# Recognizing an extended loop on a RidA family protein

A long loop that mixes positive charges, exposed backbone and scattered nonpolar side chains poses an awkward chemical problem: a partner must cover the nonpolar groups while compensating the polar ones for the water they lose. This site on a RidA family protein consists of such a loop, an adjoining strand and the end of a helix.

Target sequence: MSKLRKKNNPIPQGKYVPASRSENIIYTAGMTPRKNGVLIQSGKISVAQPVCAYKEAVRQAADNALTAARNLLAEQEQLVKIISLTVYVNAEETFEEHSSLADFASEYLYDELGNIGIGSRTAIGVASLPGNSPVEIQLVAAISTEGKD

The binder, a 92-residue helical miniprotein, meets the site with its first and third helices.

Starting sequence: SAELEFQLQLRAMQEVQEEFKEVLEEMKKAGAKKHAKEMQKLLDKGQKVLDKMAALKGKTSAKDEKRKLDLYFEFYDIMRDAEKEEIEFAKQ

The predicted pose of the binder on its target:
Amino acid sequence: MSKLRKKNNPIPQGKYVPASRSENIIYTAGMTPRKNGVLIQSGKISVAQPVCAYKEAVRQAADNALTAARNLLAEQEQLVKIISLTVYVNAEETFEEHSSLADFASEYLYDELGNIGIGSRTAIGVASLPGNSPVEIQLVAAISTEGKD
Amino acid sequence: SAELEFQLQLRAMQEVQEEFKEVLEEMKKAGAKKHAKEMQKLLDKGQKVLDKMAALKGKTSAKDEKRKLDLYFEFYDIMRDAEKEEIEFAKQ
């Protein structure tokens, strides 16, 4: 049995909140590809593997970030732009496909949001990530309250 | 506004609590009595924290904001324990 919950809201793994809101901007915490309490994939990204071997982990981390942002929408609010997407990549030193890896997250956000899911992006390598996660993703989103209270 | 964010955070916390109530029901269906008992204890603790959070609606002093933050951390400590219980149950 690998899945017990219908919904899988991100659960903070430390002393932070999953997302914060100031005015009409939401900032998420960095999200690893956890689902049902575990990383669905762990370990440094290997140059010996095709980039697509990490697609589901990247999409899961993006989903977790998007879910955290959506949880801070009031009933009549909606996301109107993913302003910024940051993809932290825990890879072997010789890995150079950061942008291709991050494209899986951008594609996921486009699938979910259409054009507003595409904004500025940073995809960079890091020395390590918590739990030896292959990726961690943070986003910043704008919301609209126009025409609502 | 800070009050709106507080209420949205509380709503998200309540949703996480409901997620683990679903896990509790699966534990009961599977006859996993030890896991179900432990999960019920965790959910009872979680509900008490949610009740304390709800009592802070509209309170905005520095002391109130600190208490809201402490309760956020306490709730998610409990939910991390609920995740550990879920993981152990899923191994069976």

All structures and effects on binding described here come from computation rather than experiment. Each variant is made from, and compared with, the working design, meaning the best sequence so far. Mutations always refer to the binder.

## p.Leu8Tyr

Engagement of the target by the p.Leu8Tyr variant is predicted to wane. Leu8, in the binder's first helix, nestles against target Arg21, Leu72, Leu73 and Ala74. Tyrosine hydrogen-bonds to Arg21 but leaves the other three, suggesting that its long ring fits this helix end poorly. Leucine stays.

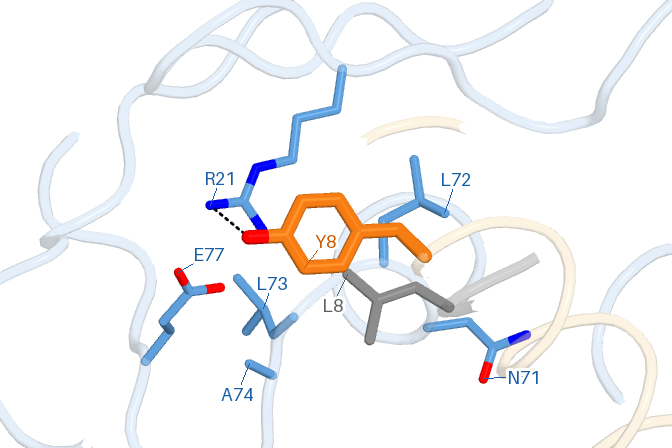
Position 8 in p.Leu8Tyr, with the old side chain gray, the new one orange, and target residues including Arg21 and Leu72 blue. The close-ups each come from a single predicted structure, whose polar contacts are dashed; some don't hold up in repeat predictions, and the text doesn't count them.

## p.Glu83Asp

When p.Glu83Asp is introduced, the modeled complex is about as tight as before. From the third helix, binder Glu83 forms salt bridges with target Arg5 and Arg34 and touches Ile11 and Gly37. The shorter aspartate reaches only Arg5 and Gly37, which apparently suffices. The mutation is not adopted.

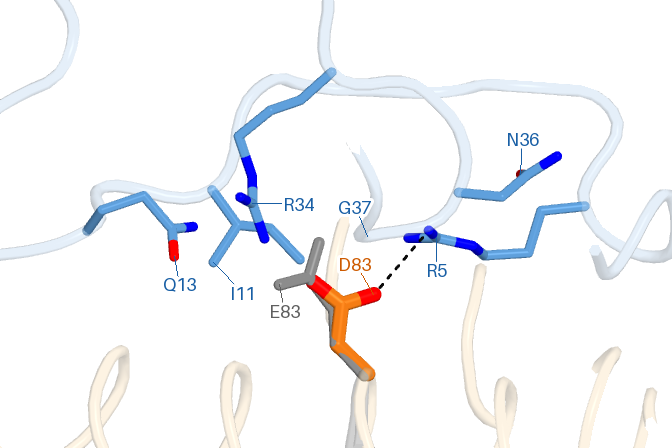
The p.Glu83Asp mutation beside target Arg5, Ile11, Arg34 and Gly37.

## p.Leu8Phe/p.Glu83Asp

Modeling suggests that p.Leu8Phe/p.Glu83Asp greatly loosens binding. No reliable binding arrangement emerges, so new contacts cannot be assigned. Because Asp83 alone is tolerated, suspicion falls on Phe8, another aromatic ring in place of the branched leucine. Both mutations are discarded.

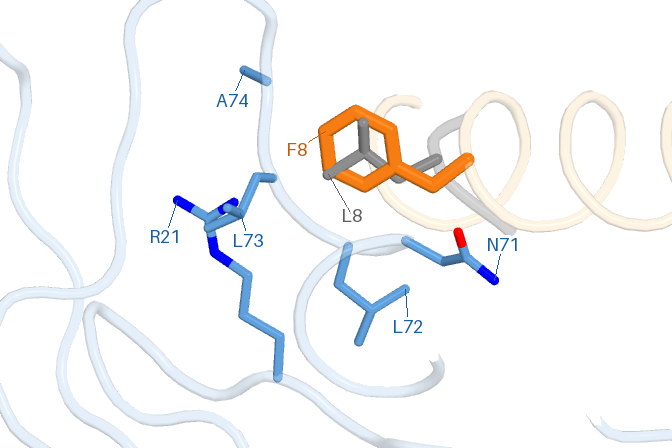
The p.Leu8Phe mutation with target Arg21, Leu72, Leu73 and Ala74.

## p.Ser1Asn/p.Glu22Asp

It seems from the prediction that p.Ser1Asn/p.Glu22Asp binds about as strongly as the working design. Neither residue at the binder's N-terminus holds on to the target. Binder Glu22, in the first helix, lies against target Lys6 and hydrogen-bonds to its backbone; aspartate merely grazes it, so this interaction appears dispensable. Neither mutation is kept.

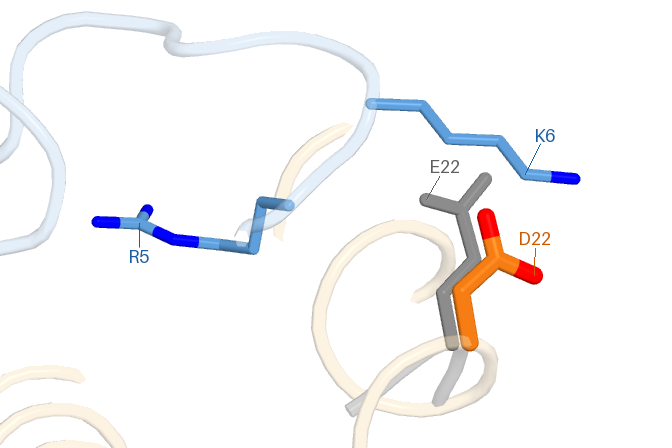
The p.Glu22Asp mutation near target Arg5 and Lys6.

## p.Gln9His

Introducing p.Gln9His raises the binder's predicted affinity. Like glutamine, histidine at this first-helix position hydrogen-bonds to the backbone of target Ala19 and touches Leu72, but it also reaches Val17. The flat ring plausibly adds nonpolar contact while still satisfying the backbone. Elsewhere, binder Glu86 gains a hydrogen bond to the backbone of target Arg5, and binder Glu22 releases target Lys6. His9 enters the working design.

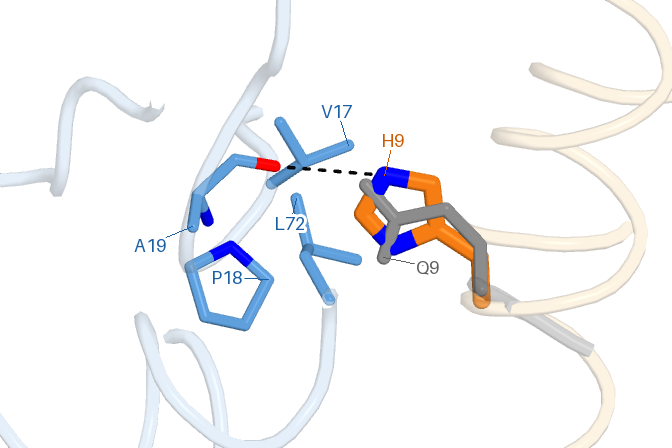
The p.Gln9His mutation among target Val17, Pro18, Ala19 and Leu72.

## p.Arg80Tyr

Once p.Arg80Tyr is in the sequence, affinity is expected to be far lower. Arg80, in the binder's third helix, donates a hydrogen bond to the backbone of target Pro12 and rests against Gln13. Tyrosine retains only the Gln13 contact, probably because its rigid ring cannot aim a donor at the carbonyl. Binder Glu19 also loses its bond to the backbone of target Asn9. Arginine stays.

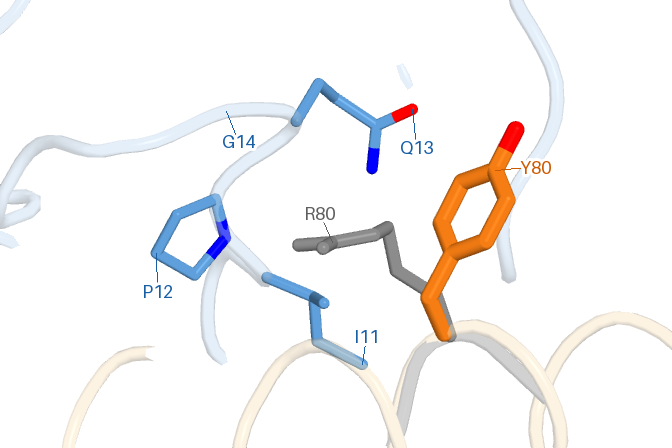
The p.Arg80Tyr mutation beside target Pro12 and Gln13.

## p.Val16Ile/p.Glu88Ala

Computed engagement of the target intensifies with p.Val16Ile/p.Glu88Ala. In the first helix, Val16 touches target Ile11, whereas isoleucine, one carbon larger, covers Asn9 as well. Binder Tyr76 meanwhile trades target Ile11 for Pro18. Third-helix position 88 has no lasting contact either way, making Ile16 the likelier contributor, although the pair is not separated. Both are carried forward.

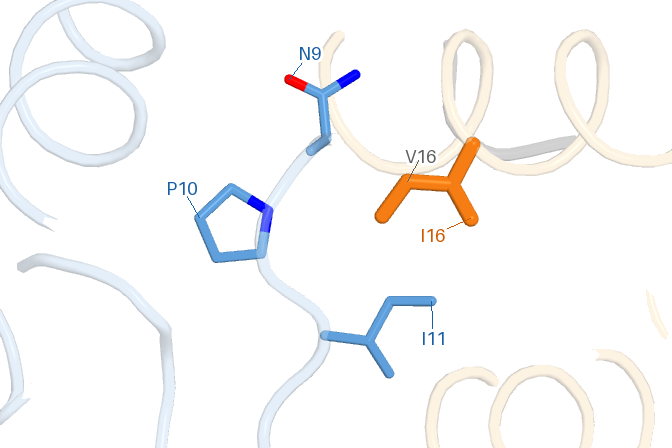
The p.Val16Ile mutation with target Asn9, Pro10 and Ile11.

## p.Tyr72Gln

When p.Tyr72Gln is introduced, the predicted strength of the complex is essentially no different. Tyr72, in the binder's third helix, leans on target Val17, which glutamine scarcely reaches. That aromatic contact seems to contribute little. The working design is unchanged.

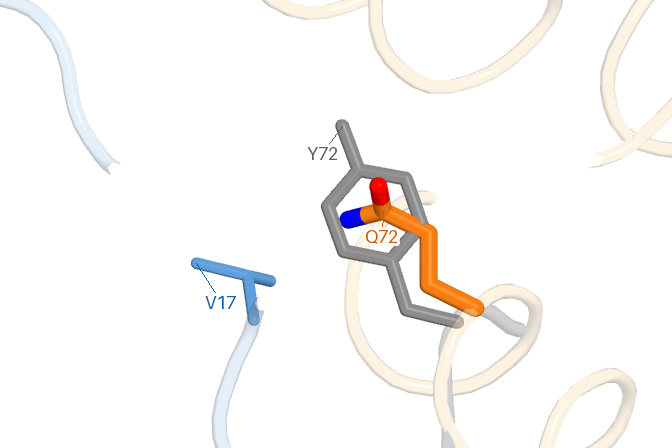
The p.Tyr72Gln mutation near target Val17.

## p.Arg11Lys/p.Ile16Val

The modeled complex suggests that p.Arg11Lys/p.Ile16Val loosens binding. Arg11, in the binder's first helix, hydrogen-bonds to the backbone of target Asn71 and Leu73. Lysine keeps the charge but makes no stable contact, perhaps because spanning two carbonyls requires arginine's forked end. Valine still touches target Asn9 and Ile11, yet it reverses part of an earlier favorable pair and may share the blame. Neither is adopted.

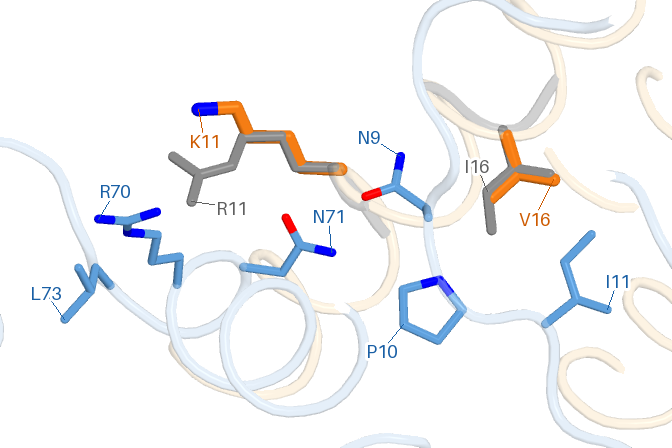
The p.Arg11Lys/p.Ile16Val mutations with target Asn9, Ile11, Asn71 and Leu73.

## p.Tyr76Phe

The p.Tyr76Phe variant seems, by computation, to bind less strongly than the working design. Third-helix Tyr76 lies against target Pro12 and Pro18, a familiar pairing of aromatic and proline rings. Phenylalanine contacts Ile11 and Pro12 instead. The hydroxyl may help position the ring, but no hydrogen bond to the target is seen to explain this. Tyrosine stays.

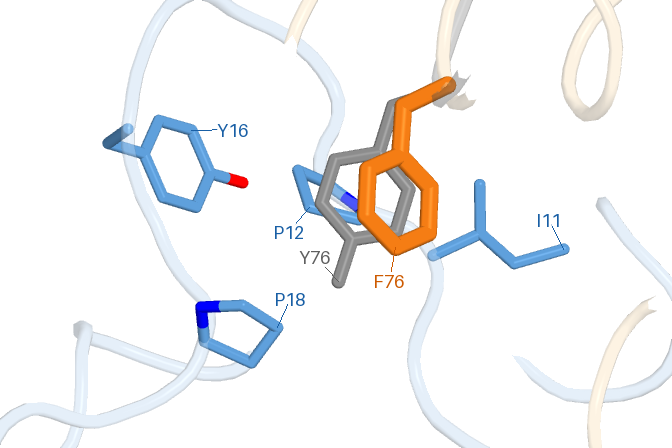
The p.Tyr76Phe mutation among target Ile11, Pro12 and Pro18.

## p.Glu19Gln/p.Tyr76Gln

Introducing p.Glu19Gln/p.Tyr76Gln sharply lowers predicted affinity. In the first helix, Gln19 forfeits glutamate's salt bridge to target Arg5 and exchanges a backbone hydrogen bond at Asn9 for one at Lys7. Binder Gln76 bonds to the backbone of target Gly14 but leaves Pro18. Lost charge and lost aromatic surface could both matter, and their shares cannot be separated. The pair is rejected.

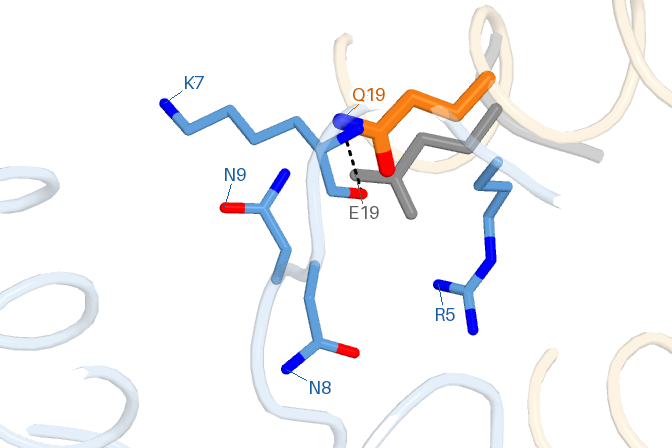
The p.Glu19Gln mutation beside target Arg5, Lys7 and Asn9.

## p.Leu10Phe/p.Asp81Glu

With p.Leu10Phe/p.Asp81Glu in the sequence, expected affinity is about unchanged. These positions, in the first and third helices respectively, make no persistent target contact before or after, which fits the outcome. Neither mutation is retained.

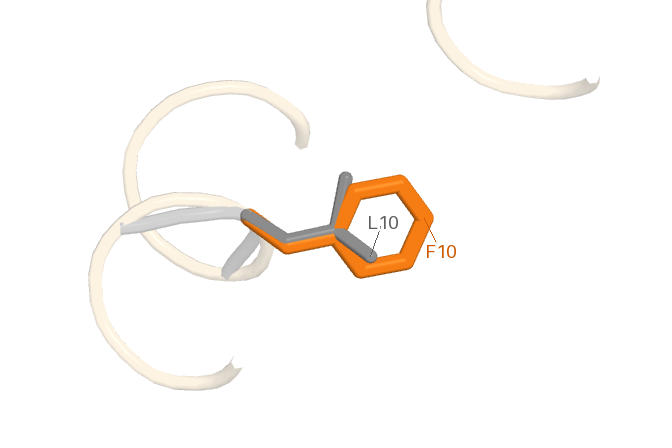
The p.Leu10Phe mutation, with no target residue close enough to draw.

## p.Met39Leu/p.Tyr76Trp

Modeled engagement of the target wanes with p.Met39Leu/p.Tyr76Trp. Position 39, in the binder's second helix, stays out of the interface. Tryptophan preserves tyrosine's contacts with target Pro12 and Pro18 and adds Ile11, so the contacts do not explain the decline. The larger ring may fit awkwardly, or Leu39 may disturb the binder's fold. Both are dropped.

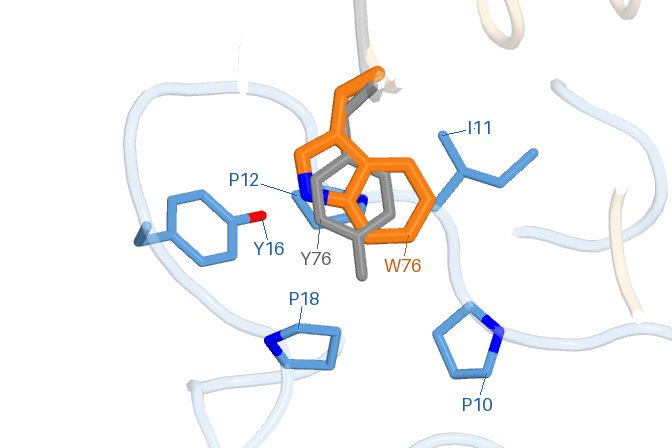
The p.Tyr76Trp mutation among target Ile11, Pro12 and Pro18.

## p.Tyr72Met/p.Ile87Val

When p.Tyr72Met/p.Ile87Val is introduced, the predicted complex is tighter. Both mutations lie in the third helix: methionine only brushes target Val17, where tyrosine rested, and valine keeps isoleucine's contacts with target Gly37 and Val38.

The new interactions arise elsewhere. Binder Glu19 touches target Asn8, binder Glu22 regains its hydrogen bond to the backbone of target Lys6, and binder Glu83 bonds to target Gln13. Smaller side chains may let the binder settle against the loop, though neither mutation can be credited alone. Both join the working design.

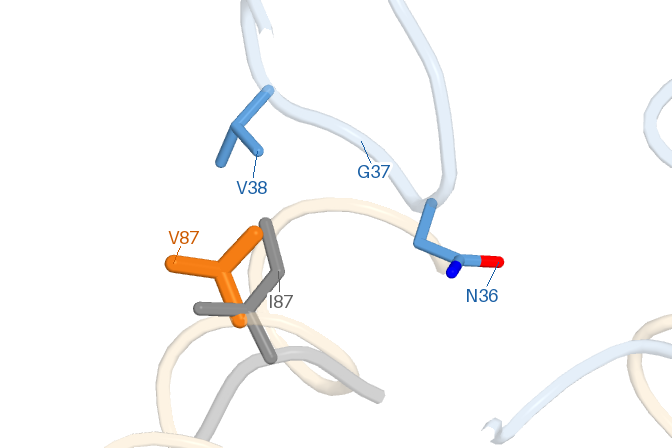
The p.Ile87Val mutation beside target Asn36, Gly37 and Val38.

## p.Glu86Leu

The modeled complex suggests that p.Glu86Leu leaves binding about the same. At this third-helix position, leucine covers target Leu4, Arg5 and Asn36 as glutamate does, without the salt bridge to Arg5. The loss may be affordable because binder Glu19 and Glu83 also pair with that arginine. Glutamate stays.

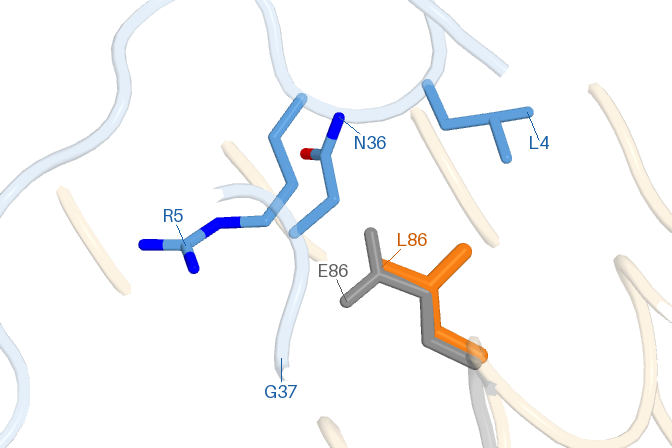
The p.Glu86Leu mutation with target Leu4, Arg5 and Asn36.

## p.Ile16Trp/p.Phe20His

It seems from the model that p.Ile16Trp/p.Phe20His binds far less strongly than the working design. Binder Ile16 and Phe20, a helical turn apart, jointly cover target Ile11 and touch Asn9 and Arg5 respectively. Tryptophan makes only glancing contact, and histidine holds none steadily. Excess bulk, added polarity or both probably disrupt this nonpolar patch. Neither is kept.

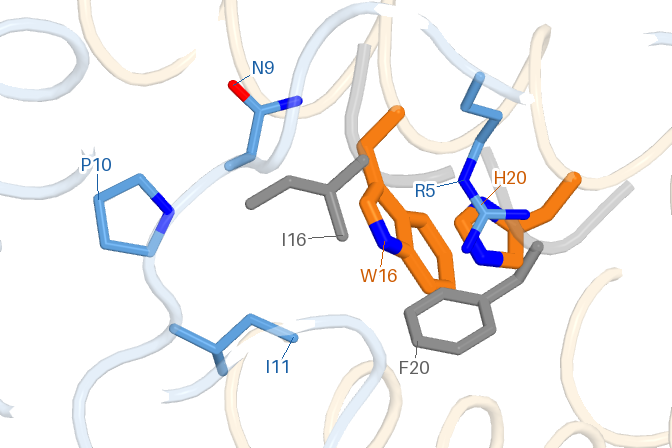
The p.Ile16Trp/p.Phe20His mutations near target Arg5, Asn9 and Ile11.

## The resulting design

The best design overall carries p.Gln9His/p.Val16Ile/p.Tyr72Met/p.Ile87Val/p.Glu88Ala and is predicted to bind far better than the starting sequence.

Final sequence: SAELEFQLHLRAMQEIQEEFKEVLEEMKKAGAKKHAKEMQKLLDKGQKVLDKMAALKGKTSAKDEKRKLDLMFEFYDIMRDAEKEEVAFAKQ

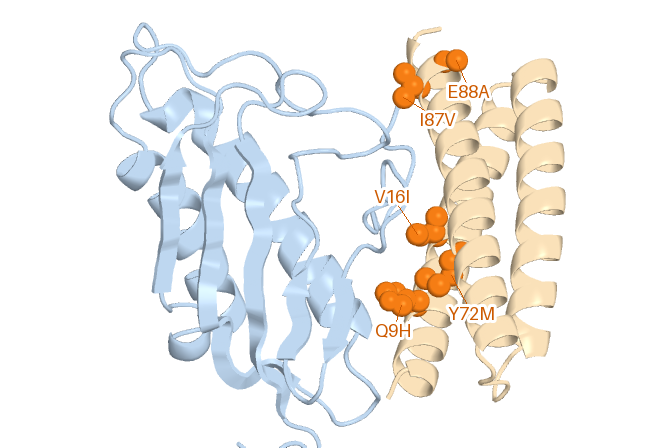
The final complex, with the target pale blue, the binder pale orange and side chains that differ from the start as orange spheres.

## What this target asks of a binder

The predictions favor side chains that satisfy the target's exposed backbone: binder His9 at target Ala19, binder Arg80 at target Pro12 and, probably, binder Arg11 at target Asn71 and Leu73. They also favor closely fitted packing, with Leu8 at the target's helix end, Ile16 and Phe20 over target Ile11, and Tyr76 against the loop's prolines.

Acidic binder residues surround target Arg5. Glu19 appears worth preserving, although it is changed only in a pair, whereas position 83 tolerates a shorter acid and position 86 a leucine. Met72 and Val87 are favored together.

The predictions advise against aromatic rings at binder position 8, tyrosine at 80, replacing Tyr76, and combining a bulky residue at 16 with a polar one at 20.